The target was the molybdopterin synthase catalytic subunit from Aphidomorpha.

Target sequence: MIDLKIENSELDVCSAIKAVNTPQCGAISIFIGITRENFNGNKIKTLFYEAYESMALNEMESITILVRQKWPEVVNIAIHHRIGEVKVGEPGVVIAASSPHRKHAQEAVSFILDRLKTTVPIFKKELFEDGSGEWKANVECSWKNNNKLNC

Starting minibinder: MSEEARKALEKMLSILRKRGYDESEEILKKLAEMGNEKIDKLLVVMARFVIKYAADEEEGLNFFARMLEKIAESVQ

Modelled complex:
Amino acid sequence: MIDLKIENSELDVCSAIKAVNTPQCGAISIFIGITRENFNGNKIKTLFYEAYESMALNEMESITILVRQKWPEVVNIAIHHRIGEVKVGEPGVVIAASSPHRKHAQEAVSFILDRLKTTVPIFKKELFEDGSGEWKANVECSWKNNNKLNC
Amino acid sequence: MSEEARKALEKMLSILRKRGYDESEEILKKLAEMGNEKIDKLLVVMARFVIKYAADEEEGLNFFARMLEKIAESVQ
């Protein structure tokens, strides 16, 4: 089962866990990306996420295909990303994977996070407490490696 | 700005012009002329997504046109 979501409301971590839970599996691995309050001495008031949603979902699906090729034992995958306002302390992304054994689930979640940060067209605005704001790409690409968007 | 980054921005400008996104083309030019390193990095990432996914897709070009507007508003 593959459960991919881009949502304009608060993410439900428990729903991601339920989506991947199955009797076939002895492990669920989960990553929760949380908005923290401080960046380089500037206090963040909130984040705003924007996504090219149809292509973001297509890229997330491509990531899940790669995961299943690399870890055939991984059974269920959930990738939930929030758009719109994400307040300090709120989840912006939830990634979950289930497998019979913990190593494959842990490796899959790490791989999914790395791929999200290199290939998925999501942008964020950091709004600071002084009222200033700054847009950034969510991707973390090296400029020296420019053969593809997934870096 | 690297030569590869400059080429990506020029290709995005060409796509916007060819597809009739004249206002977005002007916004992109103005943002690139500011010489702001953080904005330039963002514009190049956007250009690479436009080239890869959105050159012939109206939904994608509309998304990136709206992103250019939002970036322009935030630089005040």
């Amino acid at each position: 089962m593959i459960d991919l979501k881009i949502e304009n409301s608060e993410l439900d971590v428990c729903s991601a866990i339920k989506a991947v839970n199955t009797p076939q599996c002895g492990a669920i691995s989960i990553f929760i990306g949380i908005t923290r309050e401080n960046f380089n001495g500037n206090k963040i008031k909130t984040l705003f996420y924007e996504a090219y949603e149809s292509m973001a979902l297509n890229e997330m699906e491509s990531i899940t295909i790669l995961v299943r090729q690399k870890w055939p034992e991984v059974v269920n995958i959930a990738i939930h990303h929030r758009i719109g306002e994400v307040k300090v302390g709120e989840p912006g992304v939830v990634i979950a994977a289930s497998s019979p054994h913990r190593k494959h689930a842990q490796e899959a979640v790490s791989f999914i996070l790395d791929r999200l940060k290199t290939t998925v067209p999501i942008f964020k605005k950091e709004l600071f407490e002084d009222g200033s704001g700054e847009w950034k790409a969510n991707v973390e690409c090296s400029w020296k490696n420019n053969n593809k968007l997934n870096c | 700005m690297s030569e590869e980054a400059r080429k990506a921005l020029e290709k995005m400008l060409s796509i916007l012009r060819k597809r009739g996104y004249d206002e977005s083309e002007e916004i992109l030019k103005k943002l690139a002329e500011m010489g702001n390193e953080k904005i330039d990095k963002l514009l190049v990432v956007m250009a690479r997504f436009v080239i890869k996914y959105a050159a012939d897709e109206e939904e994608g070009l509309n998304f990136f046109a709206r992103m250019l507007e939002k970036i322009a508003e935030s630089v005040q």

All structures and effects described here came from a prediction model and may not reflect real binding.

The first mutant combined Lys38→Arg and Val45→Leu, and its predicted grip on the target was far looser than the starting design's. Arg38 kept the salt bridge to the target's Glu134 but also came near the like-charged Lys136. In the same helix, Val45 had rested against target Ala137, which the larger leucine only grazed. Charge repulsion or a poorer fit could have been responsible, and neither mutation was kept.

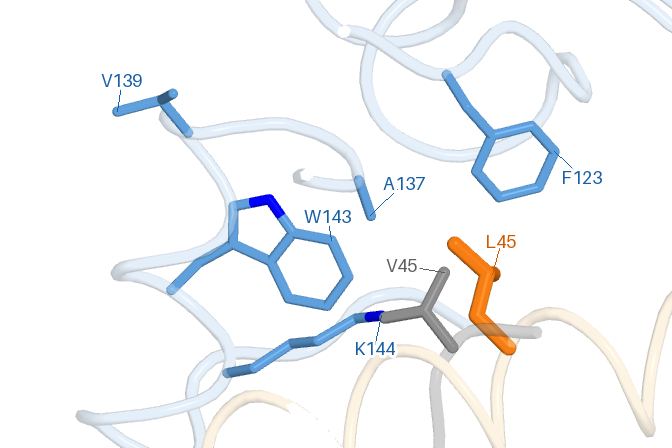
Val45→Leu near target Phe123, Ala137 and Val139, with the old side chain gray, the new one orange and target residues blue. In every panel, a dashed line is a polar contact in that particular model; some don't hold up in repeat predictions, and the text doesn't count them.

Lys41→Glu and Ser74→Glu came next, and the predicted outcome for binding was an improvement. Position 41, in helix 3, gave up its contact with the target's Trp143. Position 74, in helix 4, went from brushing the target to lying against its Gly133 and Trp135 and forming a salt bridge with its Lys125. That charge pair may have helped, although the mutations were not separated. This became the working design.

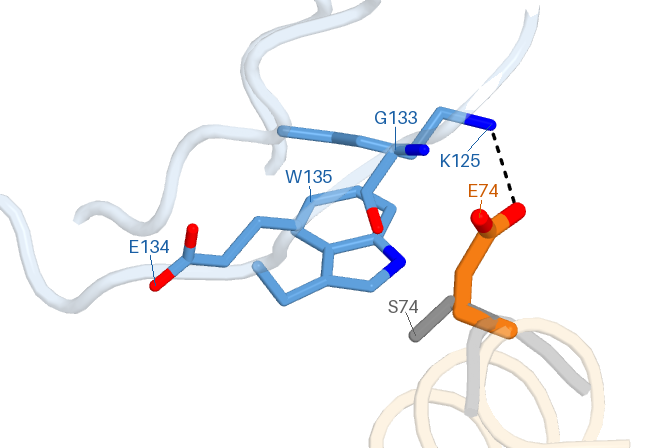
Ser74→Glu with target Lys125, Gly133, Glu134 and Trp135.

After Glu4→Phe, Phe49→Ile, Lys52→Val and Glu57→Asp, the complex was expected to form about as readily as before. Phe49 had covered a largely nonpolar target patch including Val120, Pro121 and Phe123, whereas isoleucine touched the target's Tyr52 and Met55 instead. Asp57 gained a hydrogen bond to that tyrosine, and positions 4 and 52 contributed little contact either way. Gains and losses may have cancelled, and the working design stayed as it was.

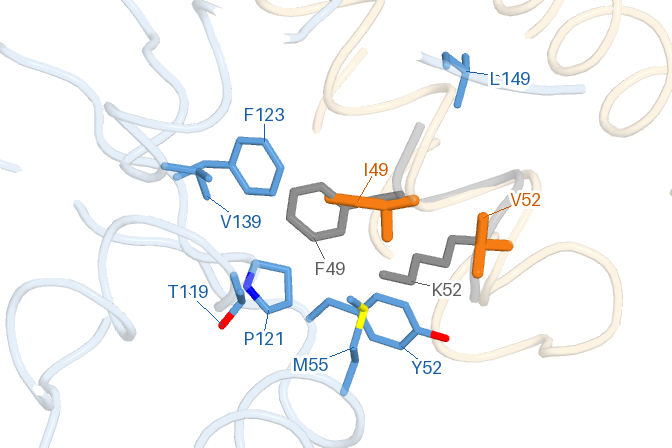
Phe49→Ile and Lys52→Val with target Tyr52, Met55, Pro121, Phe123 and Leu149.

With Glu57→Ala and Glu74→Arg, the modelled hold on the target loosened sharply. Loop position 57 only skimmed the target's Tyr52 with either side chain. Arg74 made a hydrogen bond to the backbone of target Gly133 but lost the Lys125 salt bridge and the Trp135 contact. A positive charge near that lysine was a plausible liability, though the alanine could also have mattered. Both were dropped.

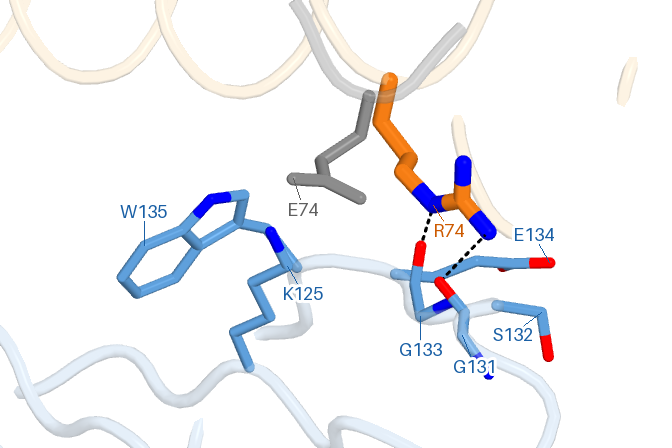
Glu74→Arg with target Lys125, Gly133 and Trp135.

The Ile71→Val mutant roughly matched the working design as a predicted binder. Both branched side chains reached from helix 4 to the target's Trp135, so isoleucine's extra carbon seemed dispensable. With nothing gained, Ile71 stayed.

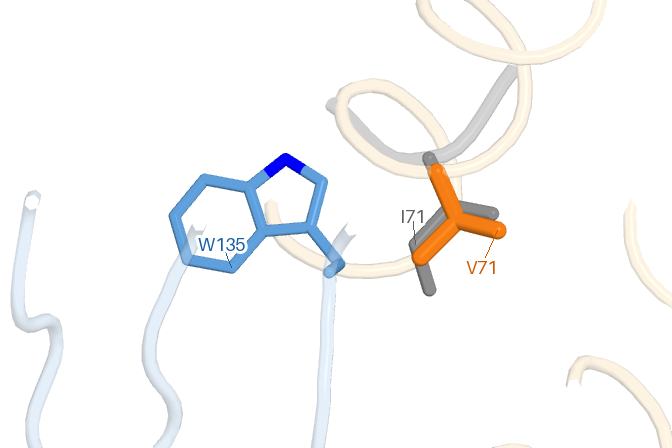
Ile71→Val beside target Trp135.

For the mutant carrying Leu42→Tyr, Arg48→Ile, Lys70→Met and Glu74→Asp, the computed grip was far weaker. No reliable bound arrangement emerged, so the new contacts could not be read. Leu42 had nestled among target Phe123, Trp135, Lys136 and Ala137, where tyrosine may have been too bulky. Methionine also could not reproduce Lys70's salt bridge to target Glu50. The cause remained open, and the set was discarded.

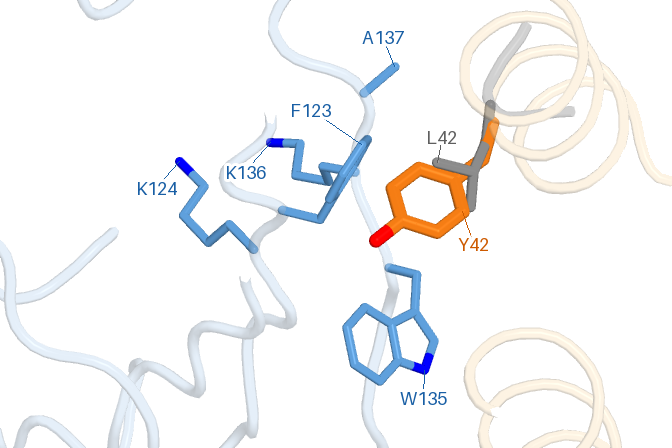
Leu42→Tyr with target Phe123, Trp135, Lys136 and Ala137.

Phe49→His was made on its own, and predicted binding declined. Histidine still touched the target's Val120 and Pro121 but no longer reached Thr119, Phe123, Val139 or Trp143. Since nonpolar isoleucine had been tolerated here alongside other mutations, histidine's polarity may have mattered more than its smaller size. Phe49 was retained.

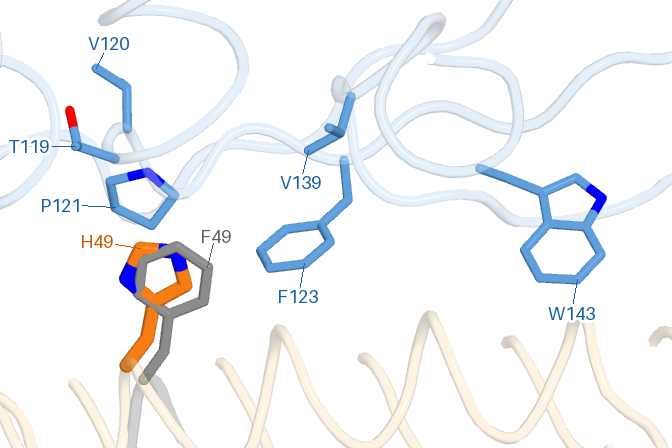
Phe49→His with target Val120, Pro121, Phe123 and Val139.

When the binder underwent Glu57→Asp alone, the complex was predicted to form about as readily as before. The shorter acid turned a glancing contact with the target's Tyr52 into a hydrogen bond. Such a bond can yield little if it merely replaces bonds to water, which might explain the result. The mutation was not adopted at this point.

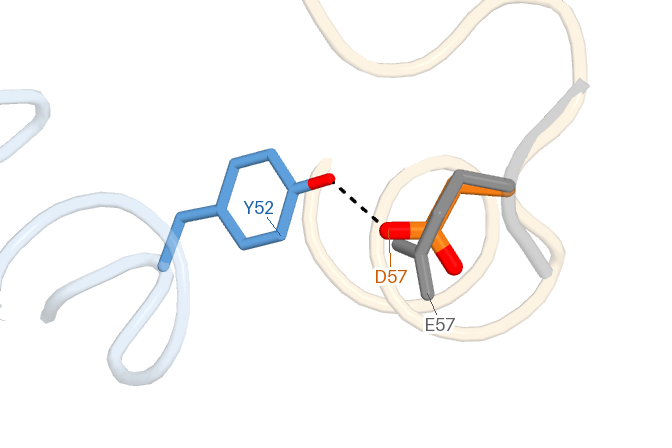
Glu57→Asp beside target Tyr52.

With Lys38→Glu, Met46→Gln, Arg48→Phe and Tyr53→Phe, the expected hold became much looser. The model could not place this mutant with confidence. On the binder, the mutations reversed the charge that had paired with target Glu134, put a polar group where methionine had met Phe123, replaced the arginine beside Trp143, and removed the hydroxyl from a tyrosine that had hydrogen-bonded to target Glu59. None could be singled out, and none was kept.

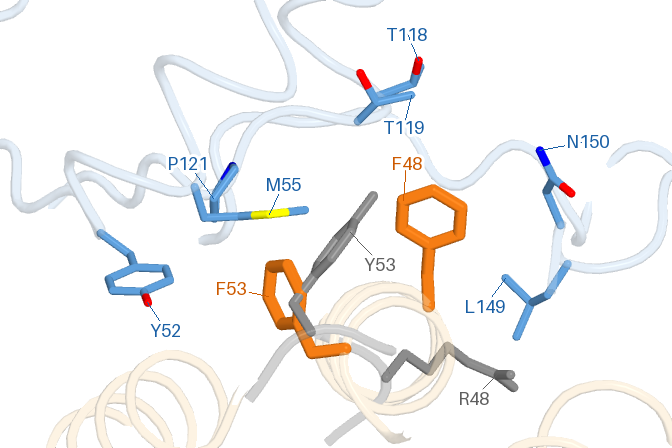
Tyr53→Phe and Arg48→Phe with target Tyr52, Met55, Pro121 and Leu149.

A mutant with Arg48→Leu, Glu57→Asp, Met67→Leu and Glu74→Ser outperformed the working design in predicted binding. Position 48 moved from the target's Trp143 to its Leu149 and Cys151, suitable partners for leucine. Leu67 kept methionine's contacts with target Phe123 and Trp135 while leaving the charged Glu50. Asp57 and the backbone of the binder's Tyr53 both hydrogen-bonded to target Tyr52.

Returning to serine at 74 sacrificed the Lys125 salt bridge, so that bridge was evidently not essential. Because Asp57 alone had made little difference, better nonpolar packing by the leucines was a reasonable but unproven explanation. All four mutations went into the new working design.

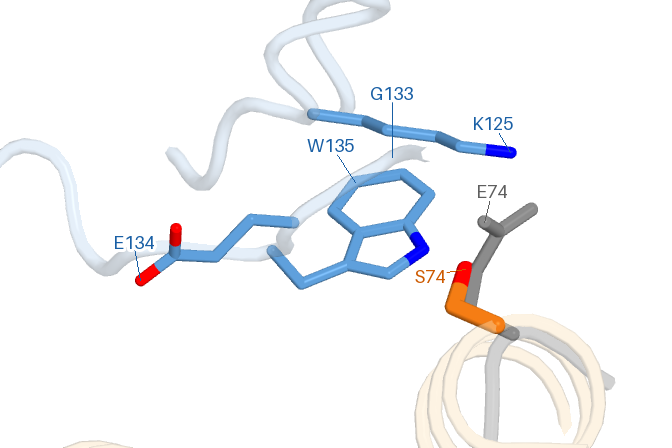
Glu74→Ser with target Lys125, Gly133 and Trp135.

The Ser2→Met, Lys38→Tyr, Asp57→Ser and Glu59→Ser mutant had a much looser predicted grip. Met2, near the binder's N-terminus, gained contact with target Trp143 and Asn147, and Ser57 still hydrogen-bonded to target Tyr52. However, Tyr38 could not form the Glu134 salt bridge, and the binder's position 59 lost its hydrogen bonds to target Ser54. Those polar losses may have outweighed the new packing, and the mutant was set aside.

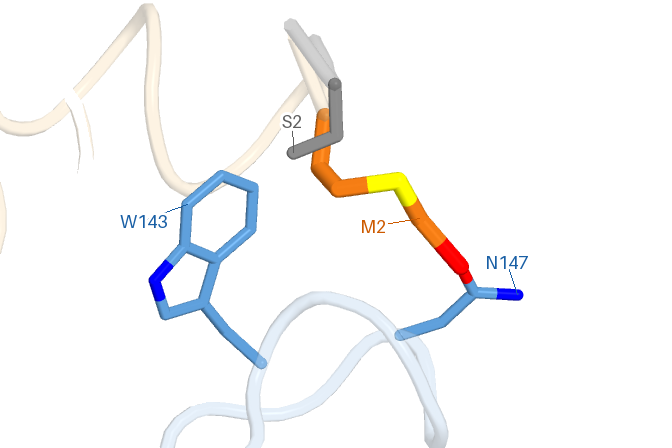
Ser2→Met with target Trp143 and Asn147.

Glu4→Asp was then introduced, with essentially no change in computed binding. This helix 1 residue had leaned against the target's Lys148, while the shorter aspartate only brushed Asn147. That peripheral contact apparently counted for little, and Glu4 remained.

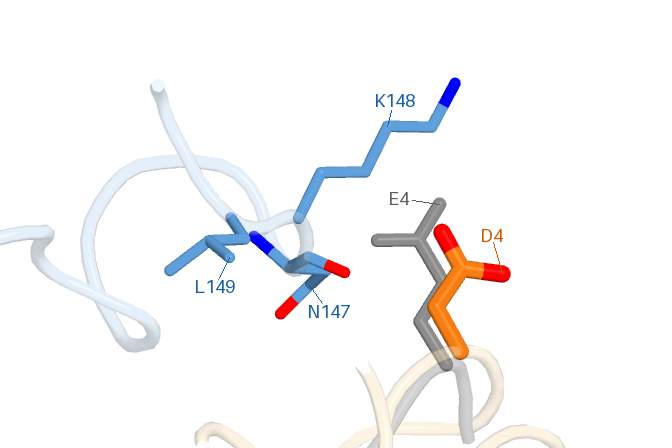
Glu4→Asp with target Asn147, Lys148 and Leu149.

Once the binder carried Tyr53→Arg, the complex was expected to form more readily. Arginine at this loop position still lay against the target's Tyr52 and Met55, although tyrosine's hydrogen bonds were gone. The binder's Phe49 and Lys52 now reached Met55 as well, and Lys52 formed a salt bridge with the target's Glu59. The benefit therefore looked indirect, with the flexible arginine perhaps letting its neighbours settle closer. This mutant became the working design.

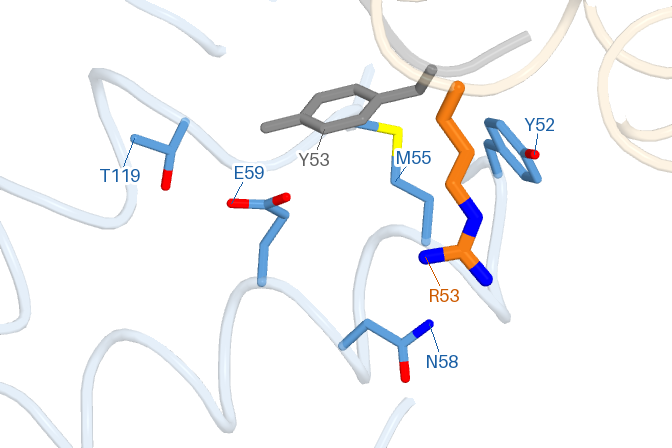
Tyr53→Arg with target Tyr52, Met55 and Glu59.

With Ala5→Ser, the predicted hold was about the same. Alanine, in helix 1, had no consistent contact with the target, and serine only just reached its Trp143. A small change so near the edge seemed to matter little, and it was not carried forward.

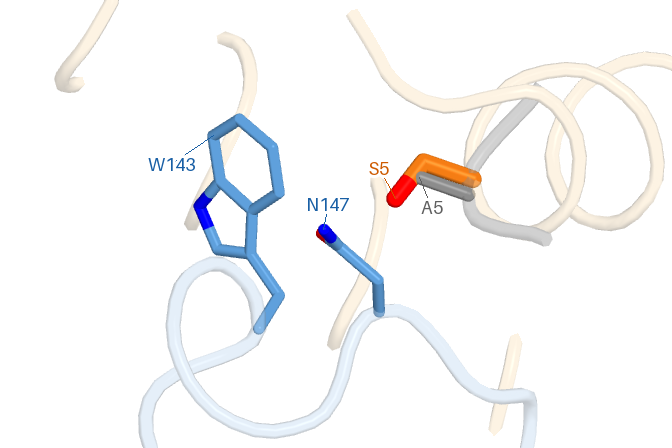
Ala5→Ser near target Trp143 and Asn147.

Against the Leu67→Thr mutant, the working design was by far the better predicted binder. Leucine had extended from helix 4 to the target's Phe123 and Trp135, as methionine had earlier. Threonine reached neither ring and merely grazed Glu50. Being short, polar and less suited to a helix, it probably left this aromatic surface poorly covered. Leu67 stayed.

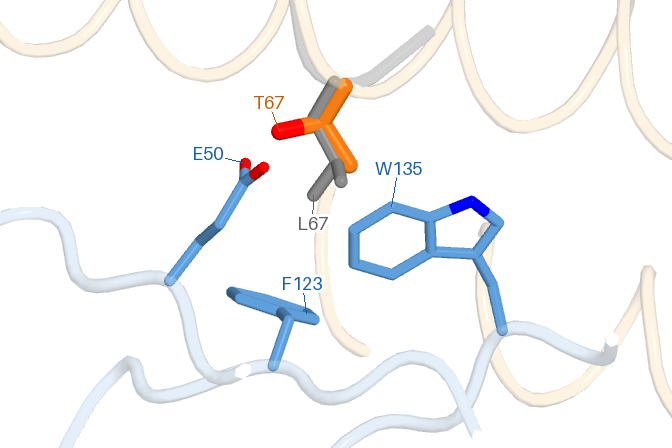
Leu67→Thr with target Glu50, Phe123 and Trp135.

The mutant with Glu4→Arg, Ala5→Gly, Lys38→Glu and Ile71→Leu gripped the target far more loosely in the prediction. Positions 4 and 5 still made little or no contact, and Leu71 still met target Trp135. Glu38 found a salt bridge with target Lys136 but now faced the like-charged Glu134, and the binder's Lys52 lost its contacts with target Met55 and Glu59. The charge reversal at 38 was a suspect, as was glycine's tendency to destabilize helices. Nothing was kept.

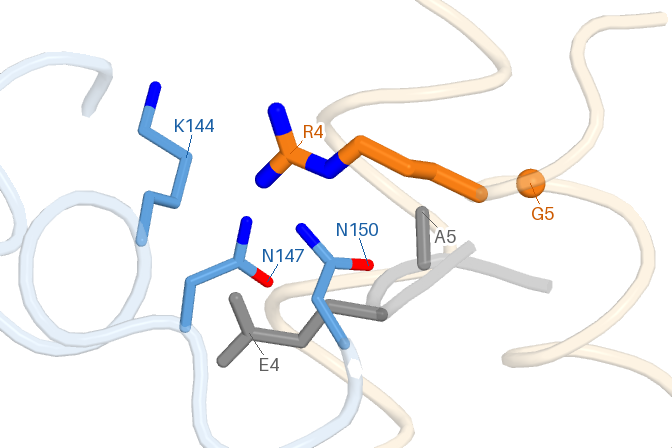
Glu4→Arg and Ala5→Gly, with the old binder laid onto the new pose, near target Lys144, Asn147 and Asn150.

Glu4→Leu and Glu59→Lys were made together, and the expected outcome for binding was a steep decline. Position 4 remained marginal. The binder's Glu59, at the start of helix 4, had hydrogen-bonded to target Ser54, whereas lysine lay against target Tyr52 instead. The binder's Ala54 and Phe64 lost contact with that tyrosine, suggesting that the lysine had disturbed the local fit. Both mutations were rejected.

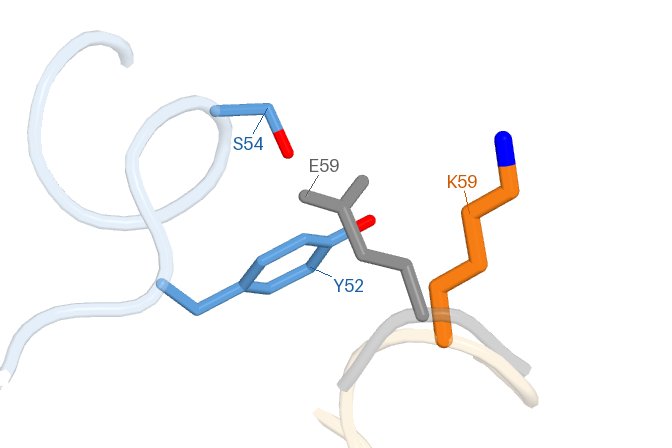
The binder's Glu59→Lys with target Tyr52 and Ser54.

The best design overall was thus the one completed by Tyr53→Arg, which also carried Lys41→Glu, Arg48→Leu, Glu57→Asp and Met67→Leu. It was predicted to bind far better than the starting design, with a confidently modelled interface.

Final sequence: MSEEARKALEKMLSILRKRGYDESEEILKKLAEMGNEKIDELLVVMALFVIKRAADDEEGLNFFARLLEKIAESVQ

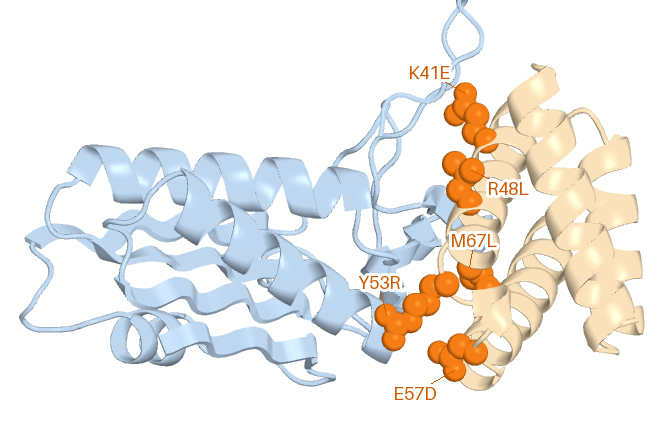
The whole final complex, with the target pale blue, the binder pale orange and side chains that differ from the start as orange spheres.

Overall, the predictions favored nonpolar side chains from helices 3 and 4 covering the target's Phe123, Trp135 and their neighbours. The binder's Leu42, Val45, Met46, Phe49, Phe63, Phe64, Leu67 and Ile71 formed that core, with Val44 and Leu48 extending it toward target Leu149. The clearest preferences were for a long hydrophobic residue at 67 and a nonpolar one at 49, while 71 accepted valine as well as isoleucine.

Around the core, the predictions favored Arg53 beside target Tyr52 and Met55, with the binder's Lys52 paired to target Glu59. The best design also kept Lys38 opposite target Glu134, Lys70 opposite target Glu50, and its own Glu59 bonded to target Ser54. Every mutant that replaced one of those three fared far worse, though always with other mutations present. Positions 4 and 5 tolerated small changes, and the salt bridge at 74 was optional.

The mutations most clearly worth avoiding were polar ones at 49 and 67. Larger residues at 42 or 45, arginine at 74, and charge reversals at 38 or 59 also deserved caution, since they appeared only in combinations predicted to bind much more weakly.